Side-chain chemistry at a nanobody interface with a streptococcal PF11372 domain protein

The target is a PF11372 domain protein from Streptococcus, or possibly one domain of it: METIDYTALIKLGYRQHTAKNIIRQAKCWLVENGYEFYLNKRCGVVPTYAVEKMIGIKIEGGSCNG

The starting binder is a nanobody (VHH): EVQLVESGGGLVKPGGSLRLSCAASGFTLSDNSNFWFRQAPGKEREFVSAIRDSGSTRYADSVKGRFTISRDNAKNSLYLQMNSLRAEDTAVYYCVTLIFDDDYWDGYWGQGTLVTVSS

The predicted pose of the binder on its target:
Amino acid sequence: METIDYTALIKLGYRQHTAKNIIRQAKCWLVENGYEFYLNKRCGVVPTYAVEKMIGIKIEGGSCNG
Amino acid sequence: EVQLVESGGGLVKPGGSLRLSCAASGFTLSDNSNFWFRQAPGKEREFVSAIRDSGSTRYADSVKGRFTISRDNAKNSLYLQMNSLRAEDTAVYYCVTLIFDDDYWDGYWGQGTLVTVSS
Repeated sequence: METIDYTALIKLGYRQHTAKNIIRQAKCWLVENGYEFYLNKRCGVVPTYAVEKMIGIKIEGGSCNG
Repeated sequence: EVQLVESGGGLVKPGGSLRLSCAASGFTLSDNSNFWFRQAPGKEREFVSAIRDSGSTRYADSVKGRFTISRDNAKNSLYLQMNSLRAEDTAVYYCVTLIFDDDYWDGYWGQGTLVTVSS
């Protein structure tokens, strides 16, 4: 399982503001699920599955379907 | 400059109700995601409830139907209405806000307010 940040989302074609908002929402969702770690400002990445939950699409290491 | 001050904790009998308040200063609550967490003696802190900037609310399974999170934007305050309290709800309750600033997101915590549910 991989982690992802907003720059990886930009490489997938999302605009910067959208990419940052997706990471923001993923962090909120993780905190709601008990992961306080994601309130730490030094954490710029989230688990890829949290982003997939937010956008409804699988992200499997970029362009490949697994 | 960012401050979160909880109040409203105390001793209450099982089945009773209590309303917690969290006054925020230095930022606007409604622009950010706001949370209640709690920590019982000898346990890890756990998520209780959230209200997002959109107004969307979420609850831990253990409190659904008994607790209600709300926000008063005019007073810049967050609330937790706790009904049908049980001994298991005894904990220090924390107001928490995830504030967005440029490329960084900071979590800010209040100092906590103690709720004791006991006969």

The site comprises target Y6 and a largely helical stretch from K20 to L39, which mixes charged and hydrophobic side chains, together with a loop from N40 to G44. Numbering is sequential along each chain and follows no antibody scheme. All structures and effects on binding come from computational prediction, and none is measured. Each candidate mutates the best binder so far, called the template, and is compared with it.

The first candidate carries S33->A/W105->Q, in the binding loops CDR1 and CDR3. The starting design has no reliable placement on the target, so neither old residue has assignable contacts. The predicted effect is positive, and the candidate becomes the template. Binder A33 grazes target C28, while Q105 hydrogen-bonds to target K27. Either mutation could be helping the binder settle.

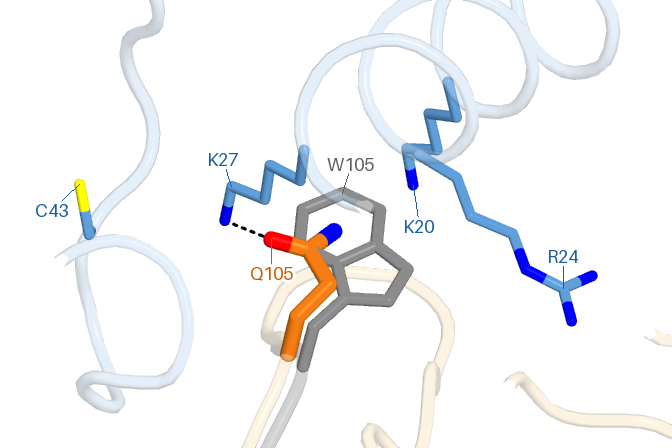
Binder W105->Q is shown with the old side chain in gray, the new in orange, and target K20, R24, K27 and C43 in blue. In every panel, a dashed line is a polar contact in that particular model; the text counts only contacts that most of the models share.

R52->Y replaces a CDR2 arginine that lies against target C28 and forms a salt bridge with target E32. The candidate ranks lower and can no longer be placed with confidence. Tyrosine offers a packing surface but no positive charge, so the missing salt bridge is a likely cause.

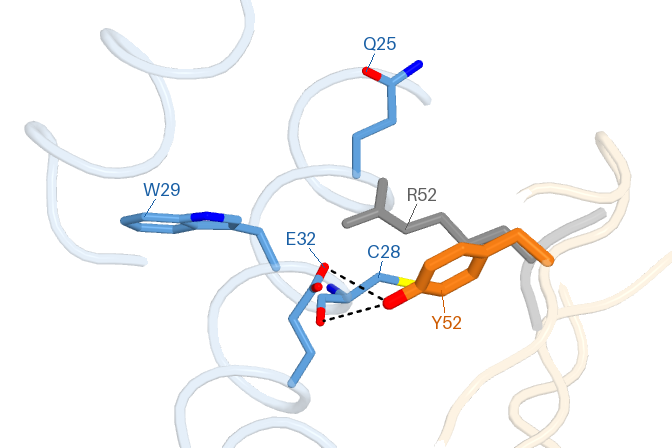
Binder R52->Y is shown beside target Q25, C28, W29 and E32.

In R58->D/F100->Y/G107->Y, the old R58 rests on target E32, F100 covers target R24 and C28, and G107 shares a backbone hydrogen bond with target L39. The predicted effect is strongly negative, and no dependable arrangement emerges. Aspartate may repel E32, and tyrosine may crowd the close backbone approach that glycine allows, but the mutations cannot be judged separately.

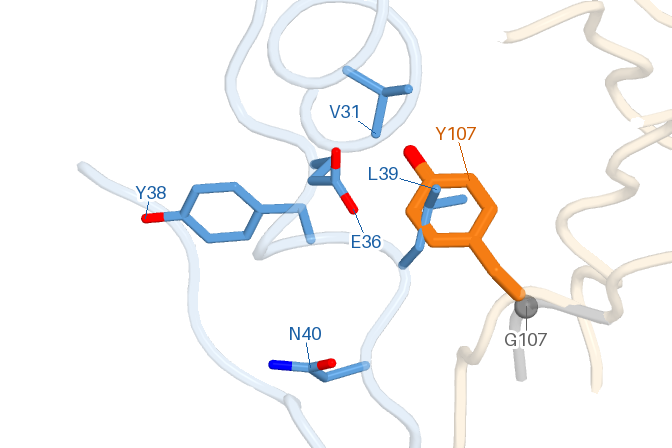
Binder G107->Y is laid onto the earlier design's pose, near target V31, E36, Y38, L39 and N40.

R52->Q puts a neutral amide in place of the arginine that meets target C28 and E32. This candidate ranks lower, with its position unresolved. Glutamine can still donate hydrogen bonds, which suggests that polarity alone does not replace arginine's charge and reach.

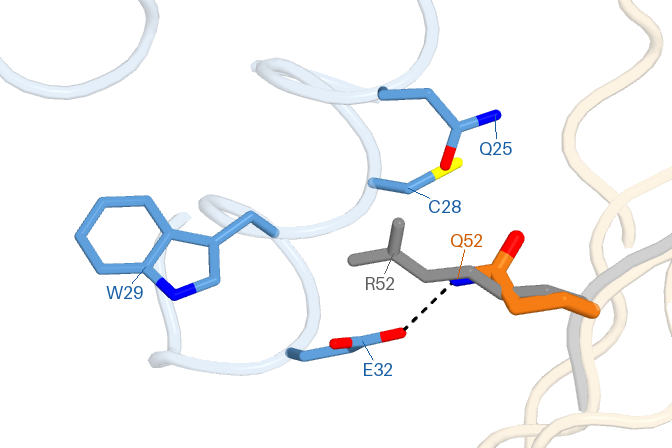
Target Q25, C28, W29 and E32 surround binder R52->Q.

N32->D/R52->Y/F100->W alters a CDR1 asparagine with no stable partner, the arginine paired with target E32, and the phenylalanine on target R24 and C28. The predicted effect is negative, and the complex is poorly defined. Since R52->Y is unfavorable alone, little can be inferred about its companions.

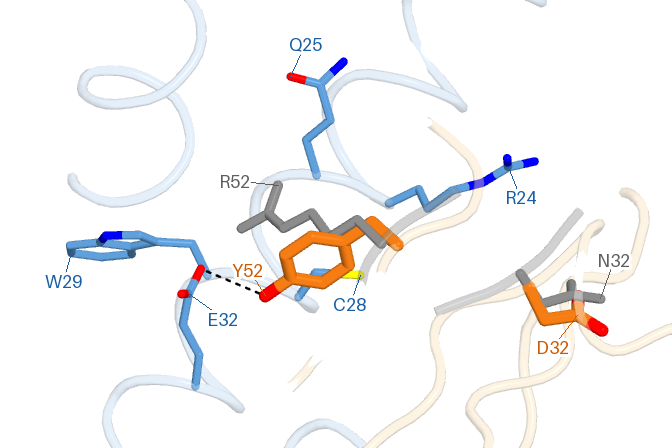
Binder N32->D/R52->Y appears with target R24, Q25, C28, W29 and E32.

L98->I exchanges a CDR3 leucine, which leans on target L39, for its isomer. The candidate ranks lower and lacks a trustworthy pose. Isoleucine branches closer to the backbone, so it may disturb the loop or its packing despite being similarly hydrophobic.

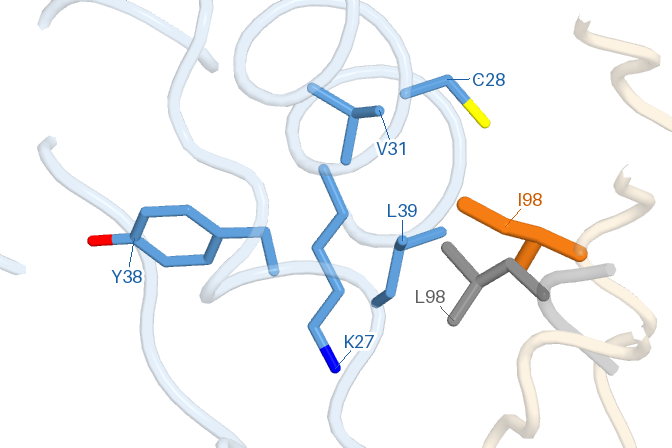
Binder L98->I is drawn among target K27, C28, V31, Y38 and L39.

R52->Y/F100->W/D103->H changes the two residues that together contact target R24, C28 and E32, along with an aspartate salt-bridged to target K20. The predicted effect is negative. No new contacts can be read reliably, and although both salt bridges lose their charged binder partner, R52->Y could account for the decline by itself.

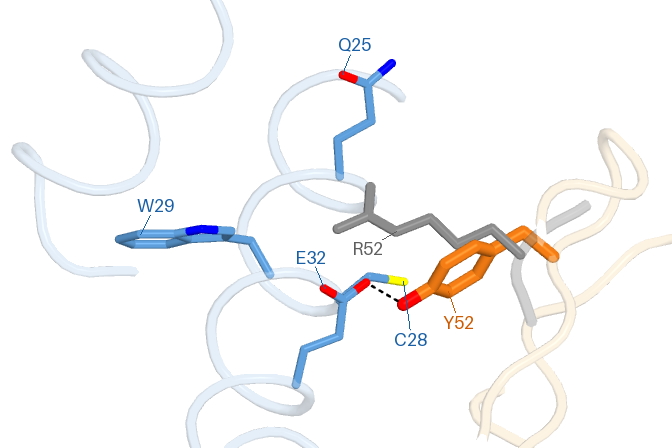
The binder's R52->Y mutation is shown near target C28, W29 and E32.

R52->Y/Q105->W replaces the arginine at target C28 and E32 and the glutamine hydrogen-bonded to target K27. The pair ranks lower, leaving the binder without a clear position. Any contribution from tryptophan is confounded by the loss of R52.

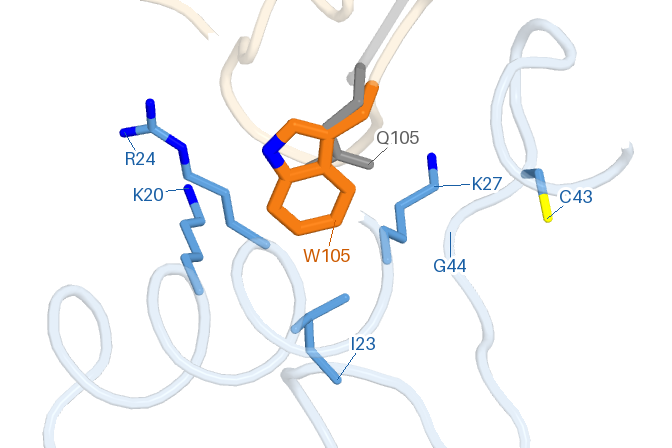
Binder Q105->W is shown with target K20, I23, R24, K27, C43 and G44.

In D53->T/Q105->W/D106->T, the old D53 forms a salt bridge with target R24, Q105 bonds to target K27, and D106 lies against target K41. The candidate ranks far higher and becomes the template. Binder W105 now spreads across target K20, I23, R24 and K27, hydrogen-bonding to the backbone of K20 and, through its own backbone, to K27. Binder T53 only brushes R24, and T106 keeps the K41 contact.

Neighboring contacts shift too. Binder F100 moves from target R24 to Y6 and K20, binder F35 gains target C28, and binder V96 and L98 stop packing against target L39. Lysine and arginine have long hydrocarbon stems, which probably join I23 to make a good surface for an indole ring. Yet the starting design also has W105, so tryptophan is not sufficient, and the gain belongs to the combination.

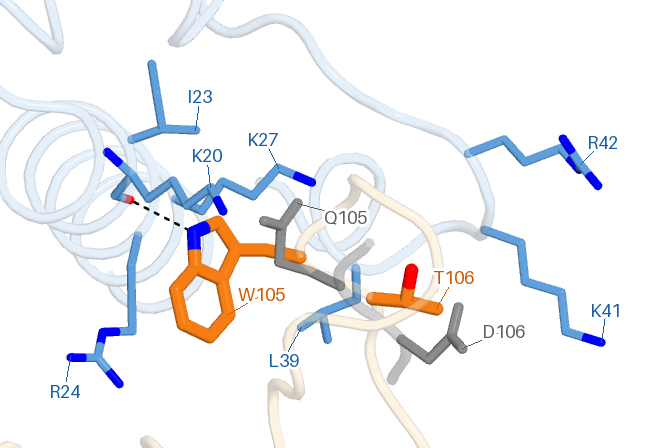
Binder Q105->W/D106->T is drawn with target K20, I23, R24, K27 and K41.

F100->W enlarges the ring that now sits against target Y6 and K20. The predicted effect is positive, and the mutation joins the template. Binder W100 keeps the same partners, probably covering them more fully. Its earlier appearances, on another template and always with R52->Y, show how a useful mutation can go unnoticed in a group.

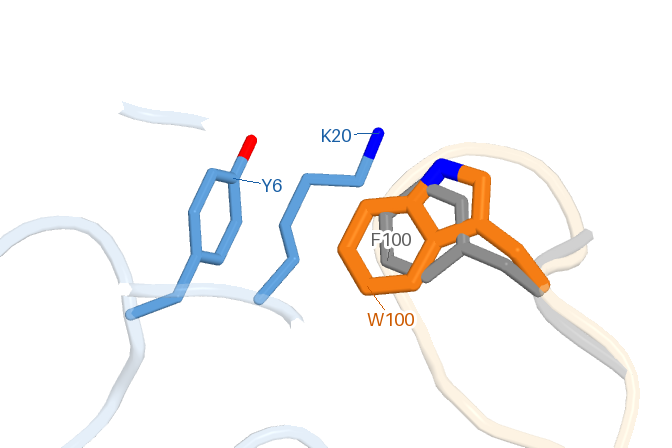
Binder F100->W is shown next to target Y6 and K20.

W100->F/W105->F shrinks both the ring at target Y6 and K20 and the ring spanning target K20 to K27. The candidate ranks lower. Both phenylalanines keep their packing partners, but F105 has no indole NH and loses the hydrogen bond to the K20 backbone. Binder L98 gains target K27 and L39, while binder D31 loses its bond to target R24 and binder Y104 leaves target C43. Reversing the previous gain may explain the decline, so the cost of F105 is uncertain.

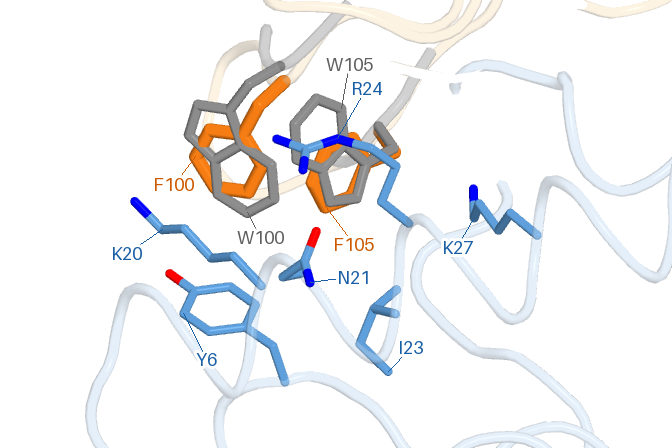
Binder W100->F/W105->F appears with target Y6, K20, I23, R24 and K27.

L98->P/Y104->H alters a leucine that now only skims target R24, K27, C28, Y38 and L39, and a tyrosine resting on target R42, C43 and G44. The predicted effect is strongly negative, and the binder's placement becomes uncertain. Proline may distort CDR3, and the smaller histidine may cover the target loop less well.

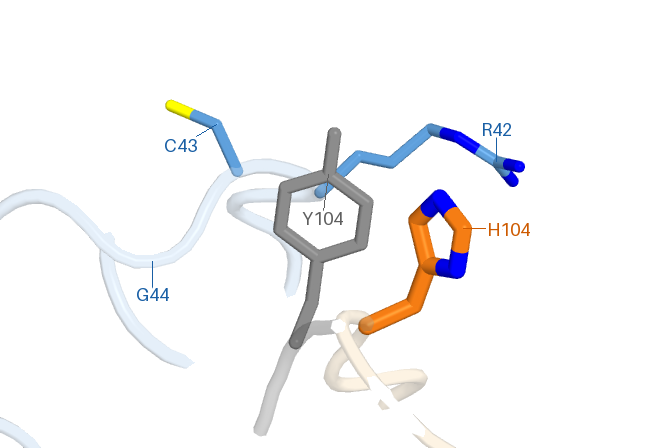
Binder Y104->H is shown beside target R42, C43 and G44.

R52->Y/T53->S/T106->E acts on the salt bridge to target E32, a light contact with target R24, and the packing against target K41. It ranks far lower, without a credible pose. Glutamate near K41 might seem complementary, but any such attraction fails to offset the other changes, which include the loss of R52.

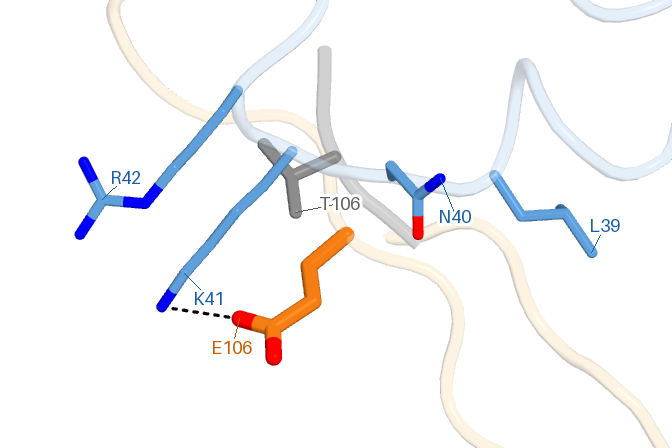
Binder T106->E is drawn near target L39, N40, K41 and R42.

T53->E introduces an acid where threonine just reaches target R24. The predicted effect is roughly neutral, and the template keeps T53. Binder E53 packs against R24 and forms a salt bridge with it, while binder R52 regains target C28. The cost of desolvating and ordering a flexible, charged side chain may cancel the added contacts.

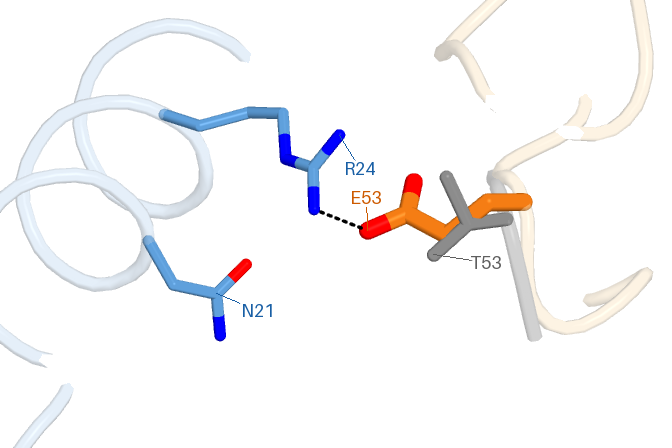
Target N21 and R24 are shown beside binder T53->E.

D31->E/R52->I changes a CDR1 residue whose backbone bonds to target R24, and the arginine paired with target E32. The candidate ranks lower. Binder E31 preserves the backbone bond, but I52 finds no lasting partner and binder A50 also loses E32. Reduced contact with that glutamate is the likelier explanation.

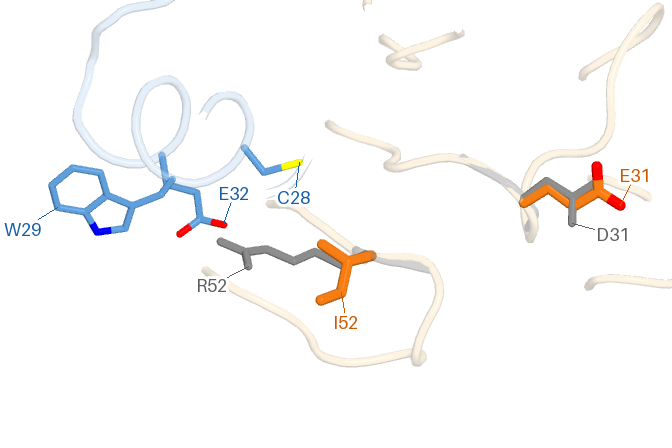
Binder D31->E/R52->I is shown with target C28, W29 and E32.

F35->I/T106->Q replaces the ring lying over target C28 and V31 and the threonine against target K41. The predicted effect is strongly negative, and the complex is no longer well defined. Isoleucine may fit the hydrophobic patch less well than a flat ring, although glutamine may share the responsibility.

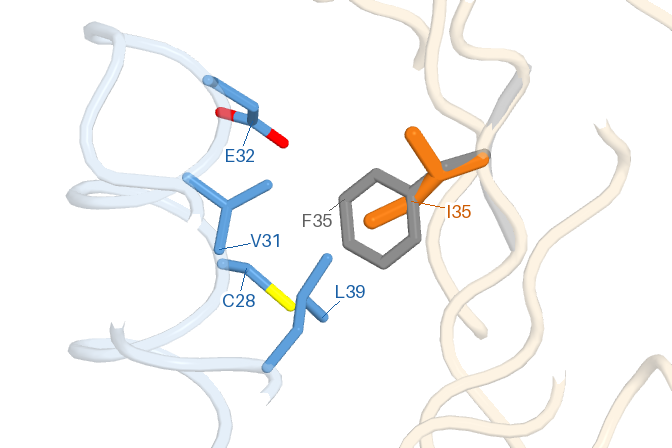
Binder F35->I is superimposed on the earlier design's pose, with target C28, V31, E32 and L39.

R52->Q/R58->P/T106->L changes both arginines salt-bridged to target E32, plus the threonine at target K41. The candidate ranks far lower. Binder Q52 hydrogen-bonds to E32, P58 rests against it, and L106 retains K41. Binder R45, T53 and V96 gain packing on target E36, R24 and L39 respectively, while binder A50 and W105 lose packing on target E32 and K27. Every mutated position still touches the target, which points to lost charge pairing, or backbone strain from proline, as a probable cause.

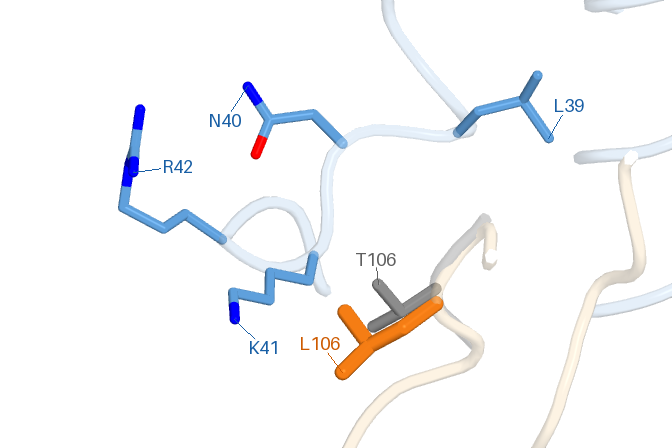
Binder T106->L appears beside target L39, N40, K41 and R42.

The best design overall carries S33->A/D53->T/F100->W/D106->T, with W105 restored. It ranks far higher than the start and has a confidently predicted interface. Its sequence is: EVQLVESGGGLVKPGGSLRLSCAASGFTLSDNANFWFRQAPGKEREFVSAIRTSGSTRYADSVKGRFTISRDNAKNSLYLQMNSLRAEDTAVYYCVTLIWDDDYWTGYWGQGTLVTVSS

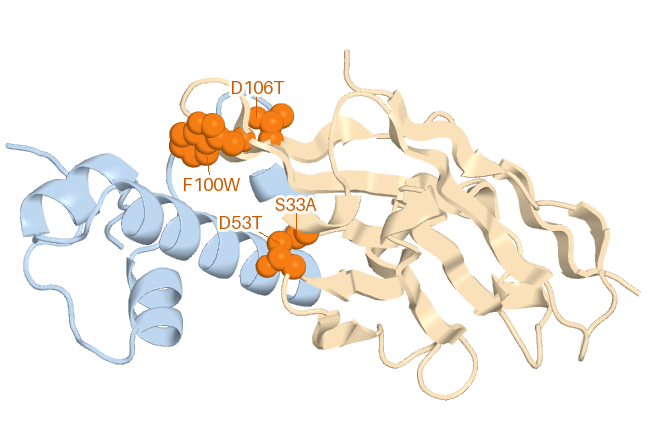
The whole final complex is shown with the target in pale blue, the binder in pale orange, and side chains that differ from the start as orange spheres.

Against this target, the predictions favor large aromatic side chains in CDR3, with binder W100 on target Y6 and K20, W105 along the target helix from K20 to K27, and Y104 on the target loop from R42 to G44. Of these, only W100 has its benefit isolated by a single mutation. They also favor positive charge facing target E32, supplied by binder R52 and R58, with the clearest evidence for R52.

The modelled interface also places binder F35 on target C28 and V31, and pairs the backbone of binder G107 with target L39. In the binder's framework, F37 and W109 cover target E36 and L39, F47 meets target E32, and R45 forms a salt bridge with target E36, though none of these four is tested by mutation. Threonine suits binder positions 53 and 106, and glutamate serves about equally well at 53.

The predictions disfavor neutral replacements for binder R52 and, on the template where it is tested, isoleucine at 98. With less certainty, since the mutations come in groups, they also disfavor proline at 58 or 98, an acid at 58, bulk at 107, and smaller side chains at 35 or 104.